# Editing a minibinder against molybdenum cofactor biosynthesis protein B

Target, molybdenum cofactor biosynthesis protein B: MSWKVAILTASDRGFRGEREDTSAQVIRELVEEEIQGEIIEYRVVPDEMDEIMAALIEMTDYHKADLILTTGGTGLGPRDVTPEATVSVIDREAPGFAEAMRMKSVEKTPRAMLSRAVCGIRGNTLIVNLPGSPKGVHENLAVIIEQLPHALGILSGREGDHG

Starting minibinder: MRRRRRGESGEDEELFRALLKLLAKLYLQALRENPDSEDRRKIKKKFHKIFRAIYENDNPIPLAKKFVKAVERELRRSRRKQ

Computed backbone of the complex, before any changes:
Amino acid sequence: MSWKVAILTASDRGFRGEREDTSAQVIRELVEEEIQGEIIEYRVVPDEMDEIMAALIEMTDYHKADLILTTGGTGLGPRDVTPEATVSVIDREAPGFAEAMRMKSVEKTPRAMLSRAVCGIRGNTLIVNLPGSPKGVHENLAVIIEQLPHALGILSGREGDHG
Amino acid sequence: MRRRRRGESGEDEELFRALLKLLAKLYLQALRENPDSEDRRKIKKKFHKIFRAIYENDNPIPLAKKFVKAVERELRRSRRKQ
């Protein structure tokens, strides 16, 4: 059984086609290799609240993703709104993922404390914010990726169904 | 289970996404105008149901238009409470 994963890139420059989305490529590789996930949807949107919210809602309510991994928009810049858009669409927070990612990242660089990444649950979908850079994506996702199948199993109701 | 009913067209898909983005903007406006935490929780719950209902509908464009109108009316009524 494979987990249904969606990738959302929030980037003004990516939306305009002005840069390669290497971060999404890193996410795809880790998801496929480490949790045998299937990428069912990939979108690039500008750094706008309504654009990010609409994409997250579509990926959850229409595409029925088990997991949404976002990249970009988690810093302190005036156009960094991914955490706020995420909070607007989730039913409840899942703060341990973001806490673990920040704690481990701060061990490598104090600049990691500037991350405003959020993790939460909409319906049966886990949404996790990741940084915009490929290196940040790799480092942060690596912290939590081994726990994702268990978390997704709980959300889907499949946890503990072995005999 | 849901049945796919898209007639064709890039125009319908473009309109639908524009309506969903407009609903997202109206949701954000509702949150801004209602700073009380219990009001915001109720607004959030209401909009989550609206979005789900639209995406579960076989003919979602008329429903999305209906919700846009209803939400605009509700926001206008709330502003008149000084």

All structures and binding effects reported here were computed, and none was measured in a laboratory.

## Design 1: R2K, A24L, L28R and R52M

Predicted engagement of the target by the R2K/A24L/L28R/R52M variant persisted essentially unchanged. On the binder's first helix, Leu24 extended its reach to target Ala54, while Arg28 kept contact with target Met49 and Met53 and paired with Asp50. On the second helix, Met52 settled against target Asp61; Lys2, in a loop, remained peripheral. Binder Lys21 lost its salt bridge to target Glu51, perhaps offsetting these gains. The starting design remained the running best.

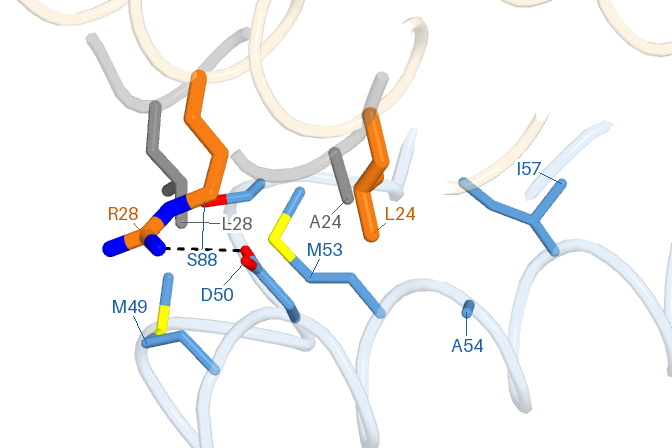
L28R and A24L beside target Met49, Asp50, Met53 and Ala54, with old side chains gray, new ones orange and target residues blue. Each close-up shows one of several predicted models, with close polar atoms joined by dashes; some don't hold up in repeat predictions, and the text doesn't count them.

## Design 2: E8L, F51Y and Y55A

The predicted effect of E8L, F51Y and Y55A on binding was positive. On the second helix, Ala55 gave up the tyrosine's contacts with target Ile57 and Glu58 but stayed against Asp61 and Tyr62, hydrogen-bonding to the latter through its backbone. Binder Tyr51 still met target Ile57, and Leu8 made no lasting contact. Removing bulk may have let the binder reseat: it shifted, bringing Phe16 against target Tyr62 and Lys21 against target Ala54. All three edits were carried forward.

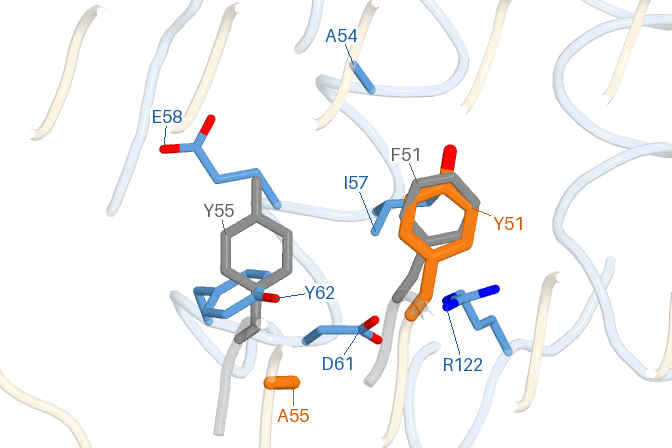
Y55A and F51Y near target Ile57, Glu58, Asp61 and Tyr62.

## Design 3: R5H and K44I

Introducing R5H and K44I was predicted to lower binding sharply. Binder loop position 5 had no stable contact before or after. Lys44, on the second helix, had hydrogen-bonded to the backbone of target Val87 and Ile90, which an isoleucine side chain cannot do. That loss was the likelier cause, and both edits were discarded.

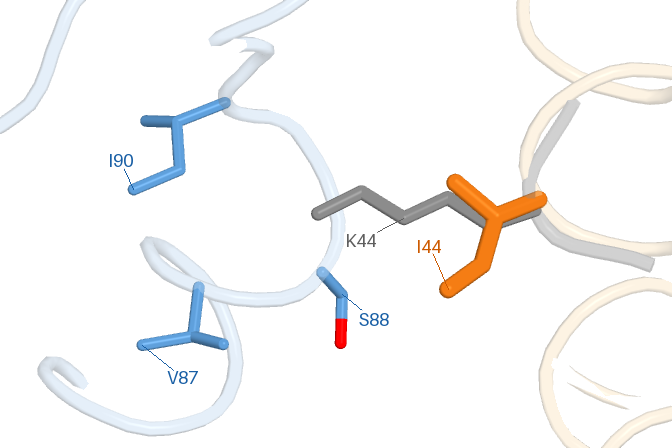
K44I beside target Val87, Ser88 and Ile90.

## Design 4: F16A, K21N, I54M and A55I

By the model's reckoning, the F16A/K21N/I54M/A55I variant was a much weaker binder than the running best. It could not be placed reliably, so only the former contacts offered clues. The edits removed a ring from beside target Tyr62, a charge partner from target Glu51, and the small residue facing target Asp61; binder Ile54 had only grazed the target. None was kept.

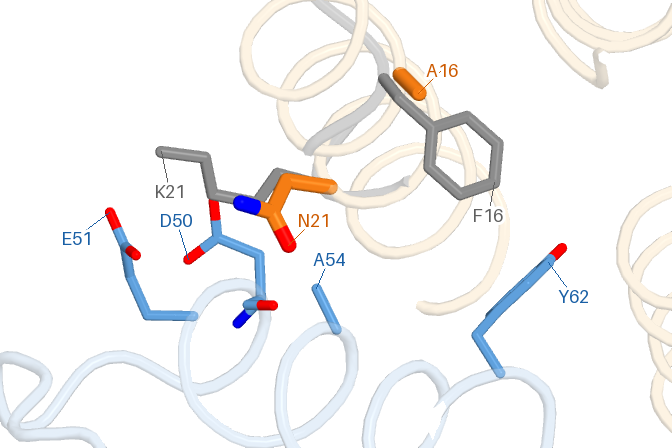
K21N and F16A, overlaid on the earlier pose, near target Glu51, Ala54 and Tyr62.

## Design 5: R5E, F16L, L20V and A24Y

Predicted engagement by the R5E/F16L/L20V/A24Y variant waned severely, and no dependable binding mode emerged. Binder Ala24 had sat against target Asp50 and Met53, where a tyrosine may not fit, although leucine had been accommodated in design 1. Target Tyr62 again lost its aromatic partner, whereas binder positions 5 and 20 had offered little contact. The variant was dropped.

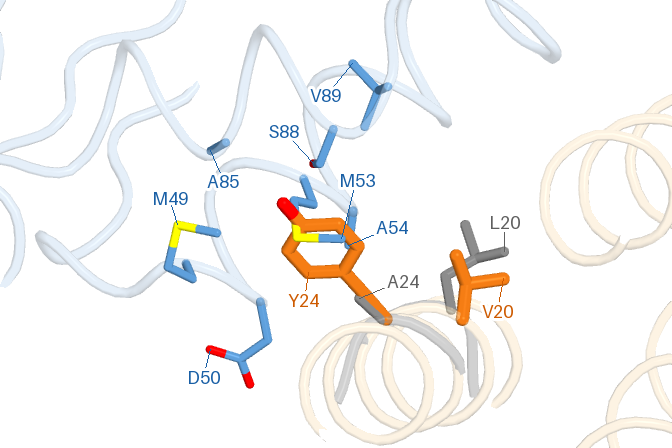
A24Y and L20V, overlaid on the earlier pose, near target Asp50, Met53 and Ala54.

## Design 6: R5K, K25I, L28V and Y51D

The computed effect of R5K, K25I, L28V and Y51D on binding was strongly negative, leaving the pose uncertain. Binder Lys25 had adjoined target Asp50, and Leu28 had covered target Met49, Asp50 and Met53. Shorter, branched replacements might fall short of this patch, while an aspartate at binder position 51 would poorly suit the nonpolar target Ile57. Design 2 remained the running best.

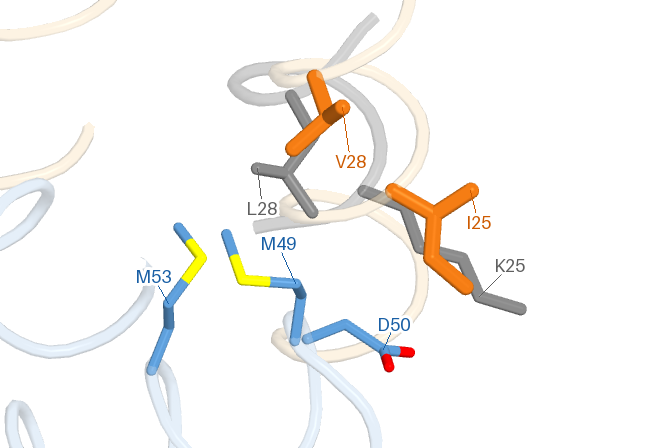
L28V and K25I, overlaid on the earlier pose, beside target Met49, Asp50 and Met53.

## Design 7: Y27R, L28M, K44E and Y51W

Introducing Y27R, L28M, K44E and Y51W greatly lowered predicted binding. Binder Arg27 retained target Met53 but lost the tyrosine's hydrogen bond to the Ser88 backbone, and binder Met28 reached only target Met49. Glu44, unable to donate hydrogen bonds as lysine had, disengaged, while Trp51 still met target Ile57. These losses probably added up, and the edits were set aside.

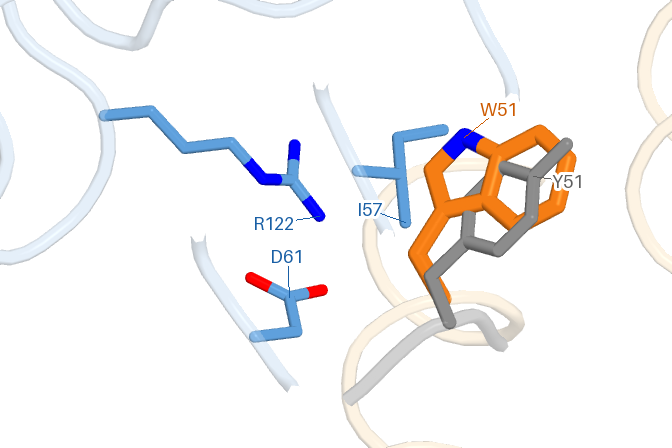
Y51W near target Ile57, Asp61 and Arg122.

## Design 8: K25E, L28F and I54L

The model reckoned the K25E/L28F/I54L variant a far weaker binder than the running best. Binder Glu25 placed a negative charge beside target Asp50, a plausible source of repulsion. Phe28 preserved the leucine's contacts, but binder Ala24 moved from target Met53 to Ala54, and Leu54 lost a marginal contact with target Tyr62. Nothing was retained.

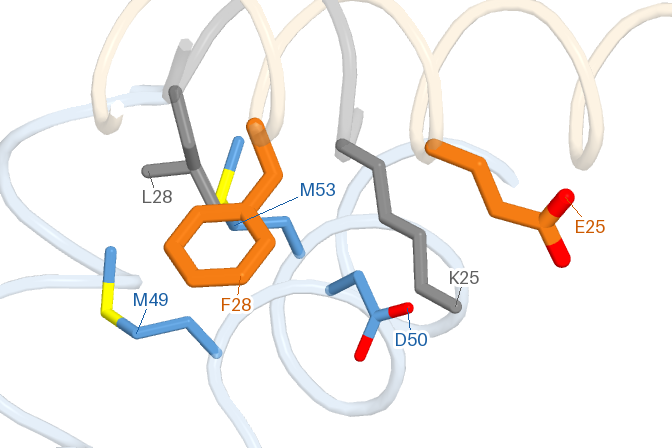
L28F and K25E beside target Met49, Asp50 and Met53.

## Design 9: F16Y and H48Q

Modelled engagement by the F16Y/H48Q variant intensified. On the second helix, His48 had touched target Val89 and hydrogen-bonded to Asp91. Gln48 instead bonded to the target's Ser88 backbone and Arg122, a site that seemed to suit an amide able both to donate and to accept. Binder Tyr16 stayed against target Tyr62, now joined by Leu8, and Leu20 met target Glu58. Although binder Tyr27 and Ala55 lost their hydrogen bonds, this became the running best.

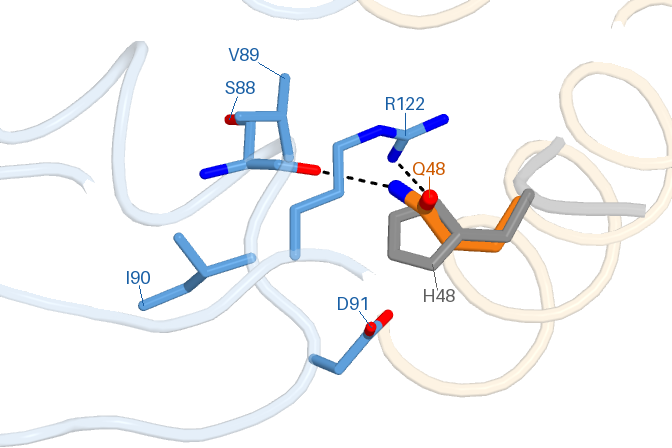
H48Q among target Ser88, Val89, Asp91 and Arg122.

## Design 10: Y27V, L28I, Q48F and R52K

The predicted effect of Y27V, L28I, Q48F and R52K on binding was heavily negative. Binder Val27 and Ile28 kept their predecessors' contacts, but Phe48 lay against the charged target Asp91 and Arg122 without the glutamine's hydrogen bonds. Binder position 52 lost its salt bridge to target Asp91, and Lys44 its bond to target Ile90. Disruption of this polar network probably explained the decline, and design 9 was kept.

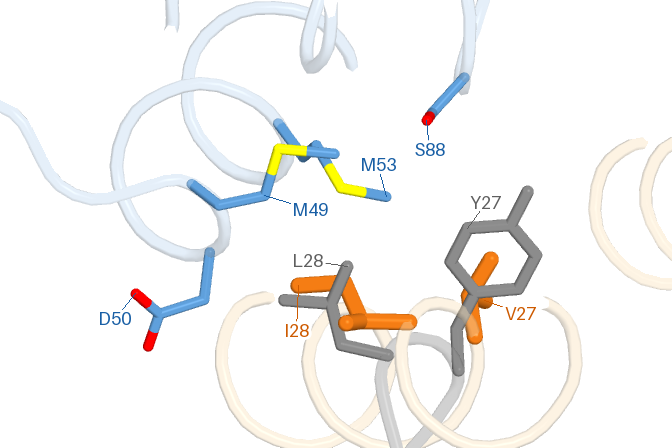
L28I and Y27V near target Met49, Asp50, Met53 and Ser88.

## Design 11: E13L, Y16F, R17E and Y27A

Introducing E13L, Y16F, R17E and Y27A was expected to lower binding substantially. On the first helix, Glu17 gained a salt bridge to target Arg43 but turned the arginine's attraction to target Glu58 into repulsion. Binder Leu13 shed a similar repulsion yet only skimmed target Glu58 and Tyr62. Phe16 preserved the ring contact, while Ala27 no longer reached target Met53. The charge reversal and this truncation were the likeliest costs; no edit was adopted.

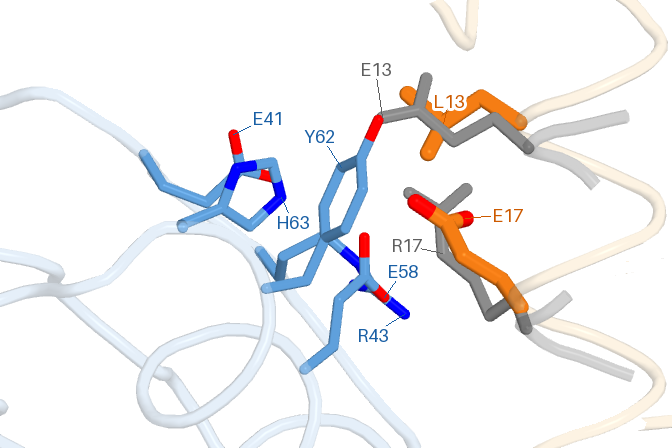
R17E and E13L near target Arg43, Glu58 and Tyr62.

## Design 12: E13M, K21V, Y27Q and R52K

By the model's reckoning, the E13M/K21V/Y27Q/R52K variant was a stronger binder than the running best. Binder Met13 lay against target Glu58 and Tyr62 without the glutamate's like charge. Val21 gave up the salt bridge to target Glu51 but touched Asp50, Glu51 and Ala54. Binder Gln27 held target Met53 and restored the hydrogen bond to the Ser88 backbone.

Binder Lys52 kept the bridge to target Asp91, unlike in design 10, and also met Arg122, while binder Arg17 gained a bridge to target Glu41. No edit could be credited alone, and all four were carried forward.

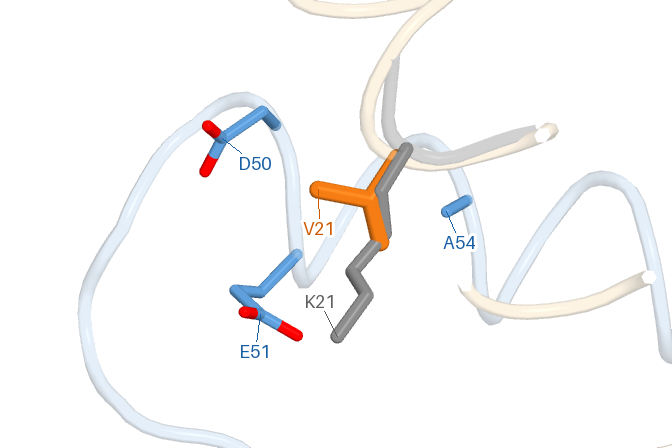
K21V beside target Asp50, Glu51 and Ala54.

## Design 13: R6Q and Q48E

Predicted engagement by the R6Q/Q48E variant persisted at about the same level. Binder Glu48 formed a salt bridge with target Arg122, but approached the like-charged Asp91 and lost the bond to Ser88. In the loop, Gln6 hydrogen-bonded through its backbone to target Tyr62, while binder Gln27 lost its contacts. Gains and losses apparently cancelled, and design 12 stood.

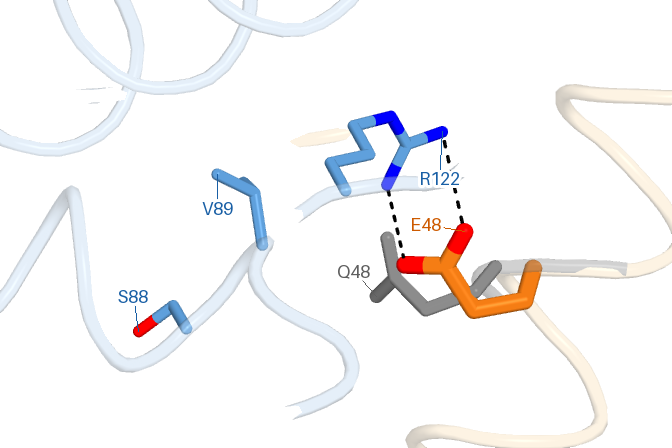
Q48E near target Ser88, Val89 and Arg122.

## Design 14: Y16A, K44E, A55R and E56Q

The modelled effect of Y16A, K44E, A55R and E56Q on binding was severely negative, with no credible placement on the target. The variant lacked both the ring beside target Tyr62 and the lysine bonded to target Val87 and Ile90. Binder Arg55 may also have crowded target Asp61 despite its complementary charge; Glu56 had made no persistent contact. The edits were rejected.

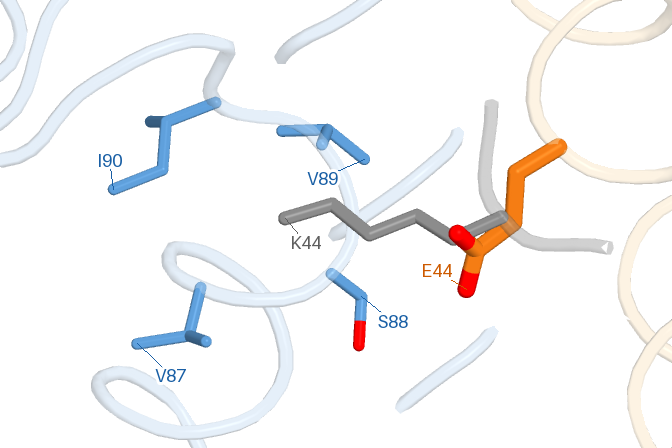
K44E, overlaid on the earlier pose, beside target Val87, Ser88 and Ile90.

## Design 15: L8Y, L20A, L28R and A55K

Introducing L8Y, L20A, L28R and A55K lowered predicted binding drastically and left the pose unresolved. Binder Leu8 had adjoined target Tyr62, and Leu20 had spanned target Ala54, Ile57 and Glu58, a stretch that alanine could hardly cover. Lys55 again added bulk facing target Asp61. Arg28 had been tolerated in design 1, making it a less obvious cause. None was kept.

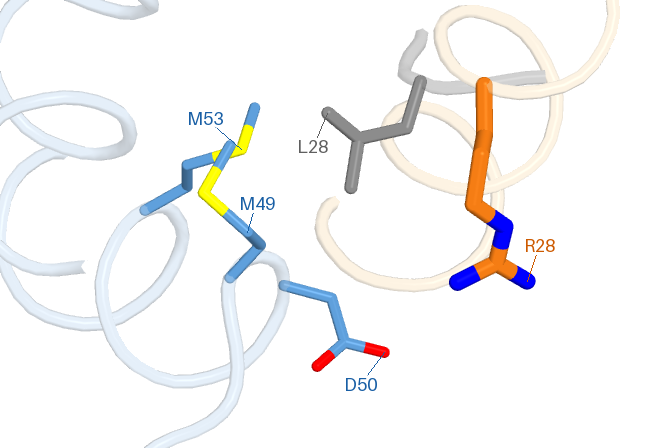
L28R, overlaid on the earlier pose, beside target Met49, Asp50 and Met53.

## The final design

Design 12 was the best overall, with a confidently modelled interface and far stronger predicted binding than the start. It carried E8L, E13M, F16Y, K21V, Y27Q, H48Q, F51Y, R52K and Y55A.

Final minibinder: MRRRRRGLSGEDMELYRALLVLLAKLQLQALRENPDSEDRRKIKKKFQKIYKAIAENDNPIPLAKKFVKAVERELRRSRRKQ

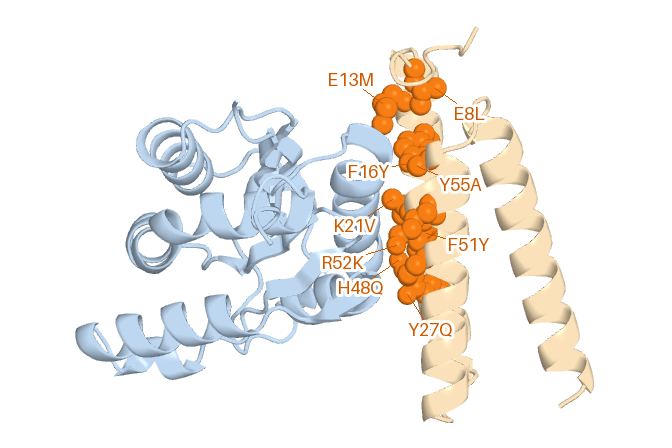
The final complex, with the target pale blue, the binder pale orange and side chains differing from the start as orange spheres.

## What the predictions favored

Because edits always came in groups, these preferences remained inferences. Along the target helix from Met49 to Tyr62, the predictions favored mostly nonpolar binder side chains: leucine at 20 and 28, valine at 21, alanine at 24, and tyrosine at 51 over target Ile57. Target Tyr62 was best met by an aromatic ring at binder position 16, accompanied by Leu8 and Met13, with a small alanine at 55 facing target Asp61.

Elsewhere they favored polar partners. Binder Lys44, Gln27 and Gln48 hydrogen-bonded to the target backbone at Val87, Ser88 and Ile90, with Gln48 also engaging target Arg122. Positive binder residues at 17, 25 and 52 complemented target Glu41 and Glu58, Asp50, and Asp91, respectively.

The changes to avoid, each seen only in designs with much weaker predicted binding, were replacing binder Lys44, removing the ring at 16, shortening Leu20, and placing acids at 17, 25 or 51. The same held for tyrosine at 24, phenylalanine at 48, and isoleucine, lysine or arginine at 55.